Mutations in a nanobody designed against a Pseudoalteromonas RICIN domain-containing protein

The starting design was a 113-residue nanobody, modelled with one edge of its CDR2 region lying along a strand of the target, a RICIN domain-containing protein from Pseudoalteromonas. Nothing was measured: all structures and outcomes came from computational prediction.

Target sequence (possibly a single domain): MSNNEYAISSQLSGLCMQIENASTSNGAKLEQWVCDHAKASQRFTLNSTGDDYFELKSSLSNKCVDIAGKLQTYGADIVQWQCYNGDNQRFQFIE

Starting nanobody: DVQLVESGGGLVQPGGSLRLSCAASESLSGWKTMAWYRQGPGEQRELVAVILGGGLLIYADSVKGRFTISRDNAKNMVYLLMSNLRPEDTAVYYCNRGNREPWGQGTQVTVSS

The two are predicted to dock like this:
């Protein structure tokens, strides 16, 4: 498994995802910010959890990107959280 | 059968640009995630860029700011625009839907002075 780091950006905005305030705490929000390749809060590792799924971990905190519920409004709750192998912490290459 | 055909590779000088193309034989509408991988000599295939449904893009740190992934669903095409190419970008490039069979033949990119 590769240990390469990855950046996540919005196609619409061109901004990069980062952990708010460079926090290492559970529940810290992910936000969009001007891309800065030197910031660990904007770097993630990507690990396969199966053929169809992967998890994203902050390189800063080693916590998982966690998406709660449906994206029904702008600014849906995306946070980092201790990894617990839940469905809201796994992402699919094929939808 | 879905077939993926990569094209657009070639020999370029450092600092040059290329646009790689990935043509699918069937509609990509059911394949919301597409990715580019590369494999250098003696190396394992590595993930370079991903375009996810919902407008998120994932890039390897080594190519962020230099490579751009995009797709054109009307043409069943996925693209990788590579700029400011470096010798370490030399590899065979493959498109894929998530590290799964079938793989295409790939397209060779060679960056040398």
């Amino acid at each position: 498994m590769s240990n390469n780091e990855y950046a996540i950006s919005s196609q619409l905005s061109g901004l990069c995802m980062q952990i708010e305030n460079a926090s290492t705490s559970n529940g810290a929000k992910l936000e969009q910010w001007v891309c800065d390749h030197a910031k660990a809060s904007q770097r993630f590792t990507l690990n396969s959890t199966g053929d169809d799924y992967f998890e994203l971990k902050s390189s800063l905190s080693n916590k998982c990107v966690d998406i709660a519920g449906k994206l029904q409004t702008y600014g849906a709750d995306i946070v980092q959280w201790q990894c617990y192998n839940g469905d809201n912490q796994r992402f699919q290459f094929i939808e | 059968d879905v077939q993926l055909v990569e094209s657009g590779g070639g020999l370029v000088q450092p600092g040059g640009s290329l646009r790689l193309s990935c043509a699918a034989s069937e509609s990509l509408s059911g394949w919301k995630t597409m990715a580019w991988y590369r494999q250098g000599p003696g190396e394992q295939r590595e993930l370079v860029a991903v375009i996810l449904g919902g407008g998120l893009l994932i890039y390897a740190d080594s190519v962020k700011g230099r490579f751009t992934i995009s797709r054109d669903n009307a043409k069943n095409m996925v693209y990788l625009l590579m700029s400011n190419l470096r010798p370490e970008d030399t590899a065979v490039y493959y498109c894929n839907r998530g590290n799964r069979e079938p793989w295409g033949q790939g397209t060779q990119v060679t960056v040398s002075s």

Numbering is sequential along each chain, without antibody conventions. Binder Gly55, Leu57, Tyr59 and Asp61 paired backbone to backbone with target Gln11, Ser9, Ala7 and Glu5, respectively. Nearby framework residues packed around target Tyr6, while CDR1 and CDR3 met the target's C-terminal Phe93, Ile94 and Glu95. Each mutant was made from, and compared with, the best design so far, termed the working design.

(1) The first mutant combined T33V and E101L. In CDR1, Thr33 had packed on target Phe93 and hydrogen-bonded to its backbone; Glu101 in CDR3 had no steady contact. With these mutations, the predicted complex seemed more loosely bound, and no reliable pose emerged. Valine lacks threonine's hydroxyl, which may have mattered, although the two changes were not separated.

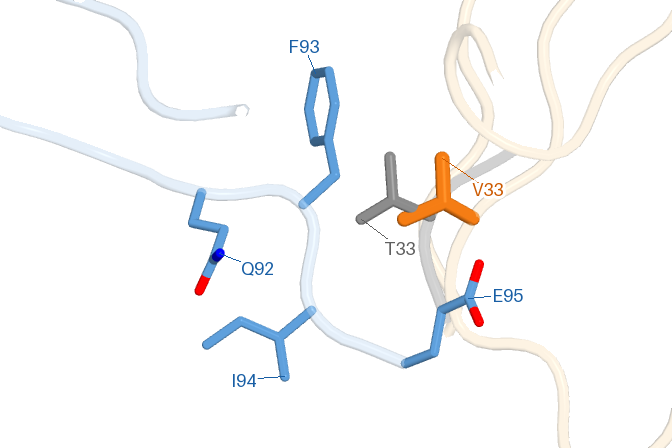
T33V beside target Gln92 to Glu95, with the old side chain gray, the new one orange and target residues blue. In every panel, a dashed line is a polar contact in that particular model; some don't hold up in repeat predictions, and the text doesn't count them.

(2) G55R and I58L in CDR2 accompanied R100T in CDR3. Gly55 had paired with target Gln11, Ile58 had packed on target Tyr6 and Ile8, and Arg100 had contacted target Ile94 and formed a salt bridge with target Asp52. Following these mutations, the complex showed impaired predicted binding, and its geometry was uncertain. Lost charge pairing, crowding at the former glycine or altered hydrophobic fit could each have contributed.

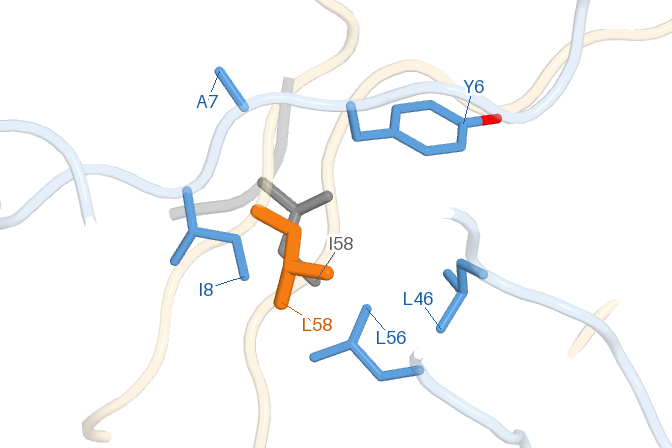
I58L with target Tyr6, Ile8, Leu46 and Leu56.

(3) G54N replaced a CDR2 glycine that had no persistent target contact. For predicted binding, the mutation was beneficial, and it entered the working design. Asn54 packed on target Leu71, and binder Leu56 gained contact with target Ile8. The added side chain may have both extended the interface and steadied the loop.

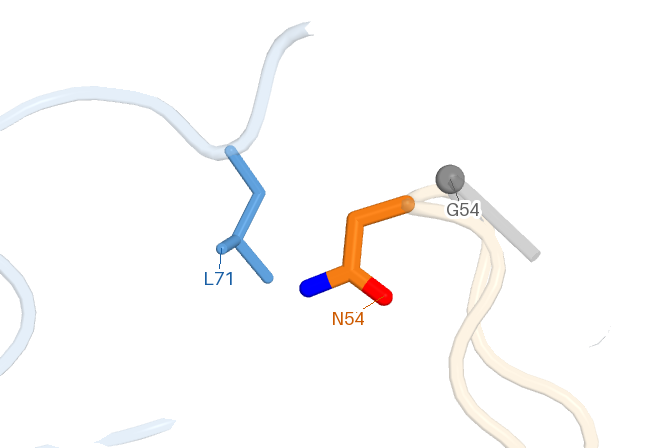
G54N beside target Leu71.

(4) L56I altered the CDR2 leucine that lay against target Ile8 and Leu71. The binder ended up binding far worse in the model, without a dependable placement. Isoleucine is similarly hydrophobic but branches closer to the backbone, so this site probably required leucine's particular shape.

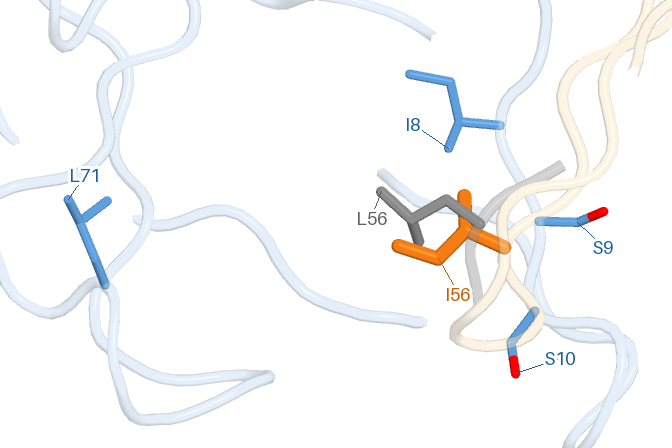
L56I with target Ile8, Ser9, Ser10 and Leu71.

(5) T33V was paired with N54S, changing residues that packed on target Phe93 and Leu71, respectively. For this mutant, the interface was predicted to bind much worse and could not be modelled with confidence. Sharing T33V with mutant 1 cast suspicion on valine, but the shorter serine might also have failed to reach target Leu71.

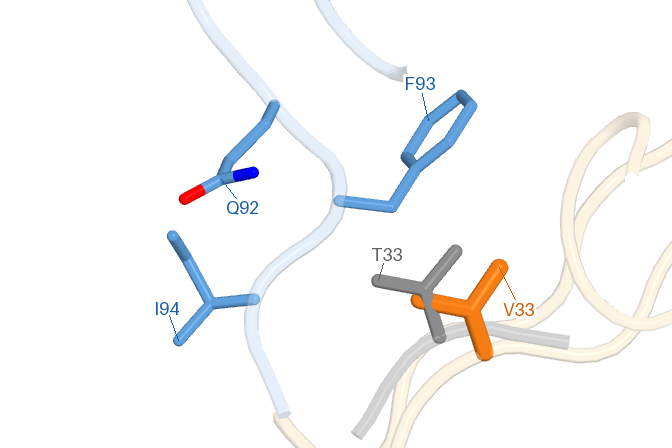
T33V with target Gln92, Phe93 and Ile94.

(6) L56Q and Y59R both fell in CDR2, where Leu56 had contacted target Ile8 and Leu71, and Tyr59 had paired with the backbone of target Ala7. With both, the modelled complex seemed far more loosely bound, and its arrangement was unresolved. A polar amide plausibly suited the hydrophobic site poorly, though the arginine's share was unknown.

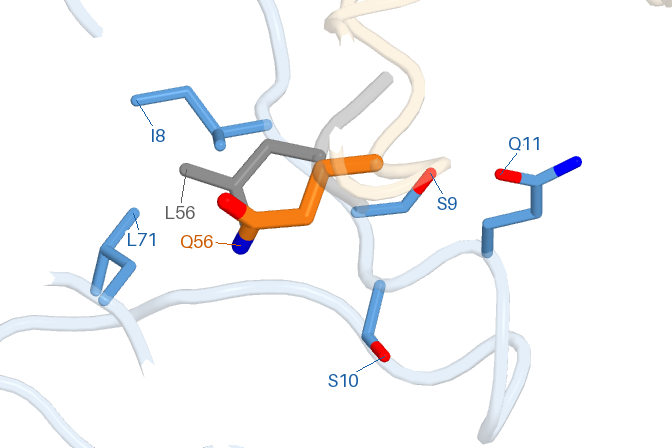
L56Q, laid onto the earlier design's pose, with target Ile8 to Gln11 and Leu71.

(7) This mutant carried K32R, T33W and L57Y. Lys32 had grazed target Glu95, Thr33 had rested on target Phe93, and Leu57 had paired with target Ser9 while packing on target Gln11. Following these mutations, predicted binding was severely impaired, with no credible pose. All three enlarged interface side chains, suggesting crowding without identifying where.

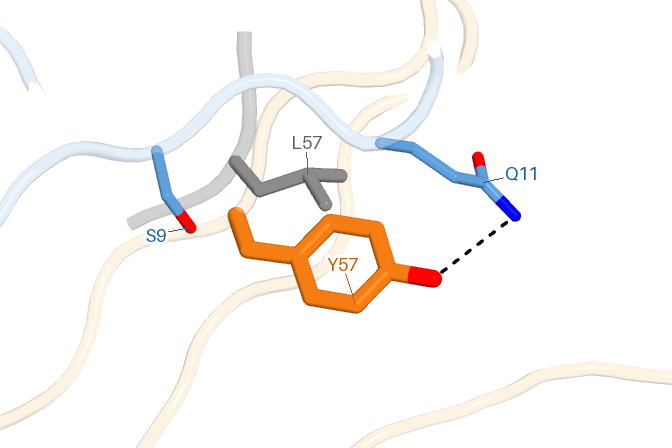
L57Y beside target Ser9 and Gln11.

(8) L52M and Y59Q were introduced into CDR2. Leu52 had lacked a steady contact, whereas Tyr59 had formed a backbone hydrogen bond with target Ala7. The pair was beneficial for predicted binding and was carried forward. Gln59 kept that bond, which needs no particular side chain, and Met52 brushed target Glu95. Binder Ile58 and Lys64 lost packing on target Phe54 and Ala7, respectively, so the contacts did not explain the gain.

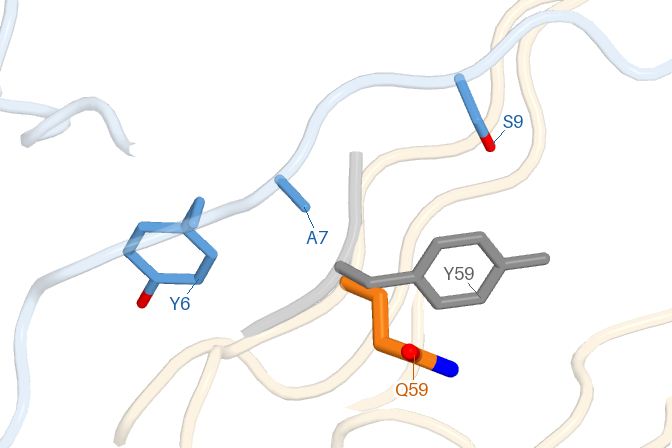
Y59Q with target Tyr6, Ala7 and Ser9.

(9) K32D and I51W changed a CDR1 lysine that packed on target Glu95 and a CDR2 isoleucine that only skimmed target Gln11. The binder ended up with weaker predicted binding. Trp51 and the backbone of binder Ile69 gained hydrogen bonds to target Gln11, but Asp32 placed a negative charge against target Glu95. That repulsion may have outweighed the new bonds.

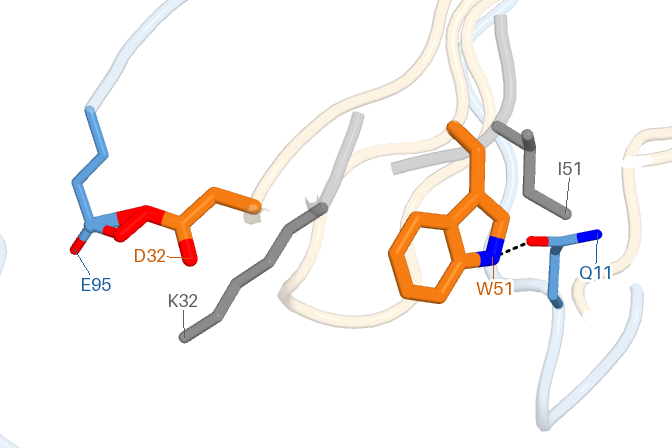
K32D and I51W with target Glu95 and Gln11.

(10) K32H, T33F and M52I were combined. Lys32 and, marginally, Met52 had touched target Glu95, while Thr33 had packed and hydrogen-bonded at target Phe93. For this mutant, the computed interface bound far worse and had no trustworthy geometry. An aromatic ring at position 33 may have been too large, as suspected in mutant 7, but neither mutant isolated it.

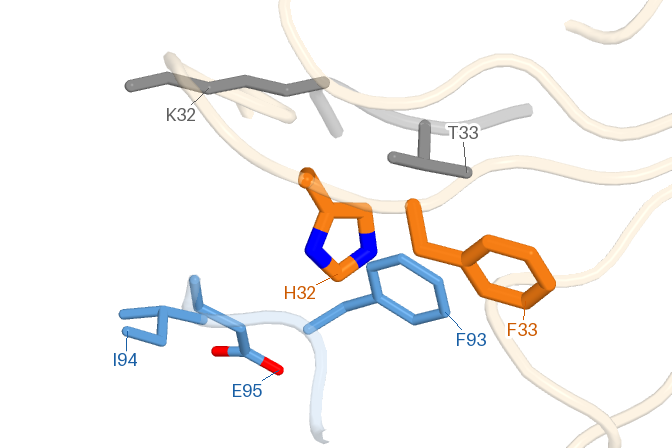
T33F and K32H with target Phe93, Ile94 and Glu95.

(11) K32T accompanied G98K in CDR3. Lys32 had lain against target Glu95, and Gly98 had made glancing contact with target Phe93. With these mutations, the predicted complex seemed less tightly bound. Thr32 made no steady contact, Lys98 only just reached target Asp52, and binder Arg100 stopped packing on target Ile94. The new lysine apparently offered too little to offset these losses.

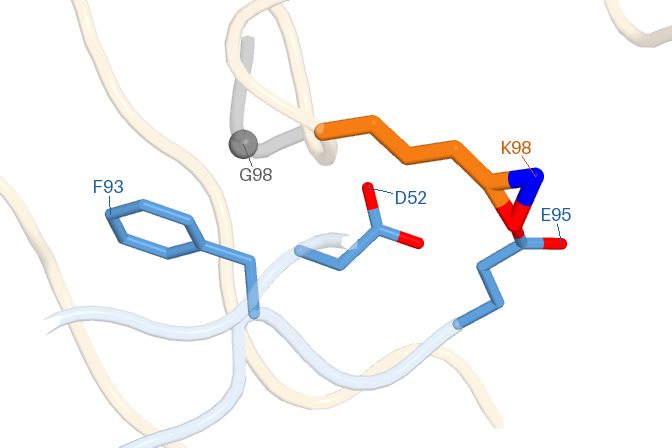
G98K with target Asp52, Phe93 and Glu95.

(12) This mutant contained I51Y, L57S and N99R. Ile51 had grazed target Gln11, Leu57 had packed on it while pairing with target Ser9, and Asn99 in CDR3 had no stable contact. Following these mutations, the complex showed improved predicted binding and became the working design. Tyr51, Ser57 and the backbones of binder Met52 and Leu56 all hydrogen-bonded to target Gln11. Tyr51 also packed there, Met52 reached target Phe91, and Arg99 remained unengaged. Satisfying the glutamine's polar groups probably outweighed the loss of hydrogen bonds from binder Thr33 and Leu47 to target Phe93 and Tyr6.

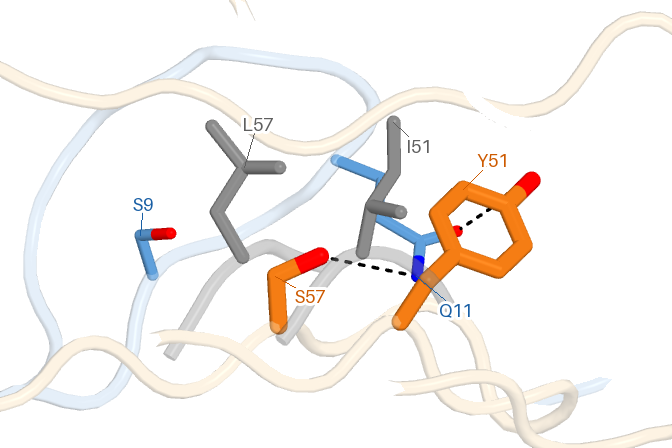
L57S and I51Y with target Ser9 and Gln11.

(13) N54D replaced the asparagine that now lightly touched target Ile67, Leu71, Gln72 and Phe91. For predicted binding, the mutation was harmful, even though Asp54 gained a backbone hydrogen bond with target Gln72 and binder Ile58 packed on target Leu46. A charge in these largely nonpolar surroundings may have been costly to strip of water.

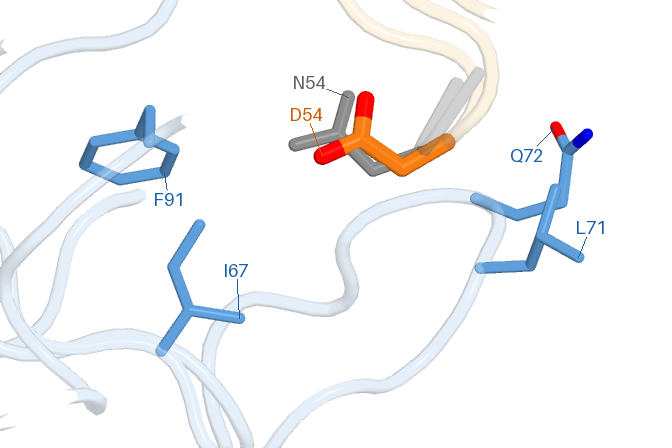
N54D with target Ile67, Leu71, Gln72 and Phe91.

(14) G30Y in CDR1 was combined with L56V. Gly30 had skirted target Glu95; Leu56 had packed on target Ile8 and bonded through its backbone to target Gln11. The binder was predicted to end up binding much worse, with its position uncertain. Like the isoleucine in mutant 4, valine branches near the backbone and probably fitted poorly, although the bulky tyrosine could have contributed.

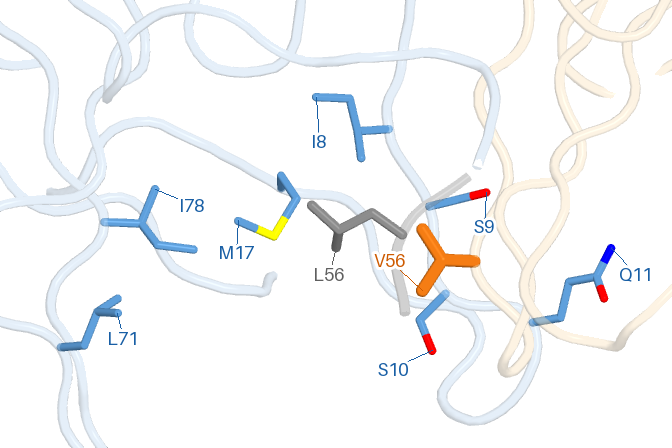
L56V with target Ile8, Gln11, Met17, Leu71 and Ile78.

(15) L28I and Q59F were made together. Leu28 in CDR1 had no steady contact, while Gln59 had paired with target Ala7 and hydrogen-bonded to target Ser9. For this mutant, the modelled interface bound better, and both mutations were retained. Phe59 preserved the pairing and packed on target Ser9, binder Thr33 regained its bond to target Phe93, and binder Ile58 contacted target Leu46. The ring may have covered the strand more effectively, though an indirect effect of the non-contacting Ile28 was not excluded.

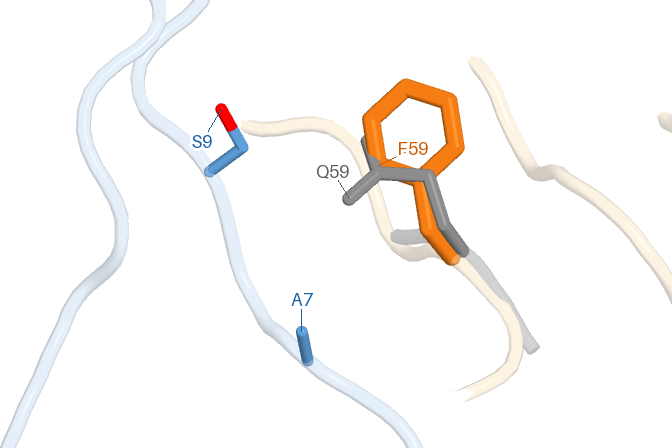
Q59F with target Ala7 and Ser9.

(16) I58M changed the residue seated among target Tyr6, Leu46, Phe54 and Leu56. With this mutation, the computed complex seemed more loosely bound. Met58 kept three of those partners but lost target Tyr6; binder Thr33 lost its hydrogen bond, and binder Phe59 its packing on target Ser9. Flexible, unbranched methionine presumably anchored the strand less firmly than isoleucine.

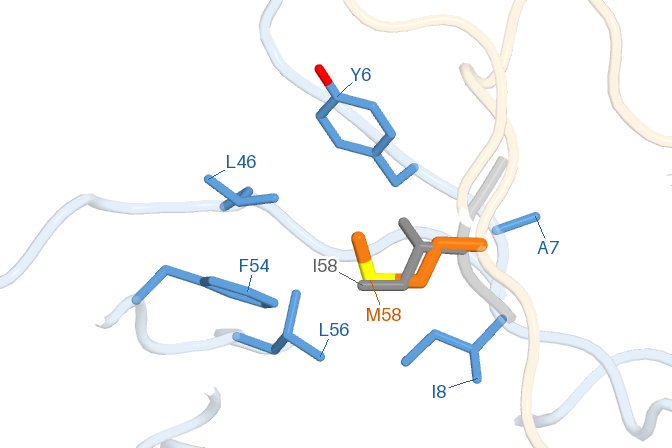
I58M with target Tyr6, Ile8, Leu46, Phe54 and Leu56.

(17) S57L restored the original leucine in place of a serine that paired with target Ser9 and hydrogen-bonded to target Gln11. Following this reversion, the complex showed impaired predicted binding. Leu57 kept the pairing but merely packed on target Gln11, which also lost its bonds to the backbones of binder Met52 and Leu56. Binder Val50 left target Phe93. This suggested that a small polar residue supported the surrounding hydrogen bonds and had contributed to the gain in mutant 12.

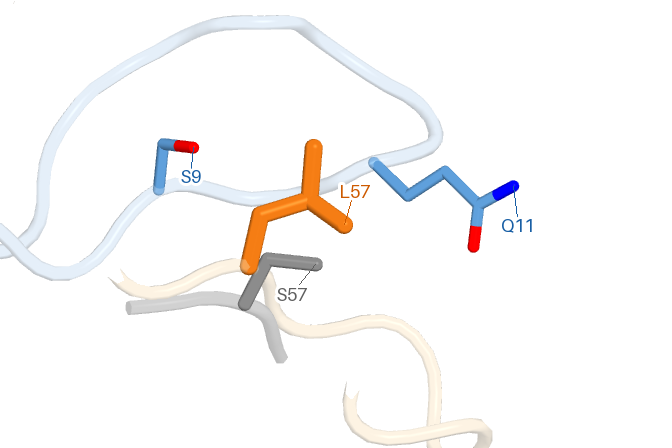
S57L with target Ser9 and Gln11.

The best design overall was mutant 15, carrying L28I, I51Y, L52M, G54N, L57S, Y59F and N99R. It was predicted to bind far better than the starting nanobody, with a confidently modelled interface.

Final nanobody: DVQLVESGGGLVQPGGSLRLSCAASESISGWKTMAWYRQGPGEQRELVAVYMGNGLSIFADSVKGRFTISRDNAKNMVYLLMSNLRPEDTAVYYCNRGRREPWGQGTQVTVSS

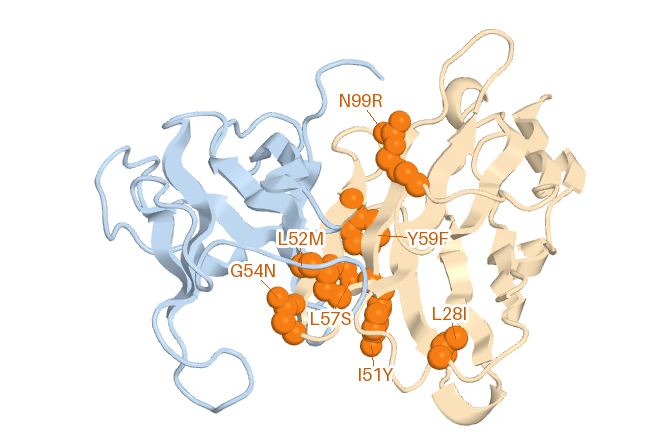
The final complex, with the target pale blue, the binder pale orange and side chains that differ from the start as orange spheres.

The predictions favored a binder that paired its backbone with target Glu5, Ala7, Ser9 and Gln11, anchored by closely fitted hydrophobic side chains. Binder Leu56 served target Ile8 and Ile78, and binder Ile58 served target Tyr6, Leu46, Phe54 and Leu56; even conservative replacements fared worse. Around target Gln11, the preferred arrangement was a small hydrogen-bonding serine at binder position 57, accompanied by Tyr51 and Met52. Phenylalanine at binder position 59 covered target Ser9, and neutral asparagine at 54 was preferred to glycine or aspartate.

At the second patch, the predictions favored keeping binder Thr33 against target Phe93, and binder Lys32 and Arg100 beside acidic target Glu95 and Asp52, although these positions were only changed in combinations. Features to avoid were early branching or polarity at binder position 56, negative charge at 32 or 54, and probably bulk at 33 or 57.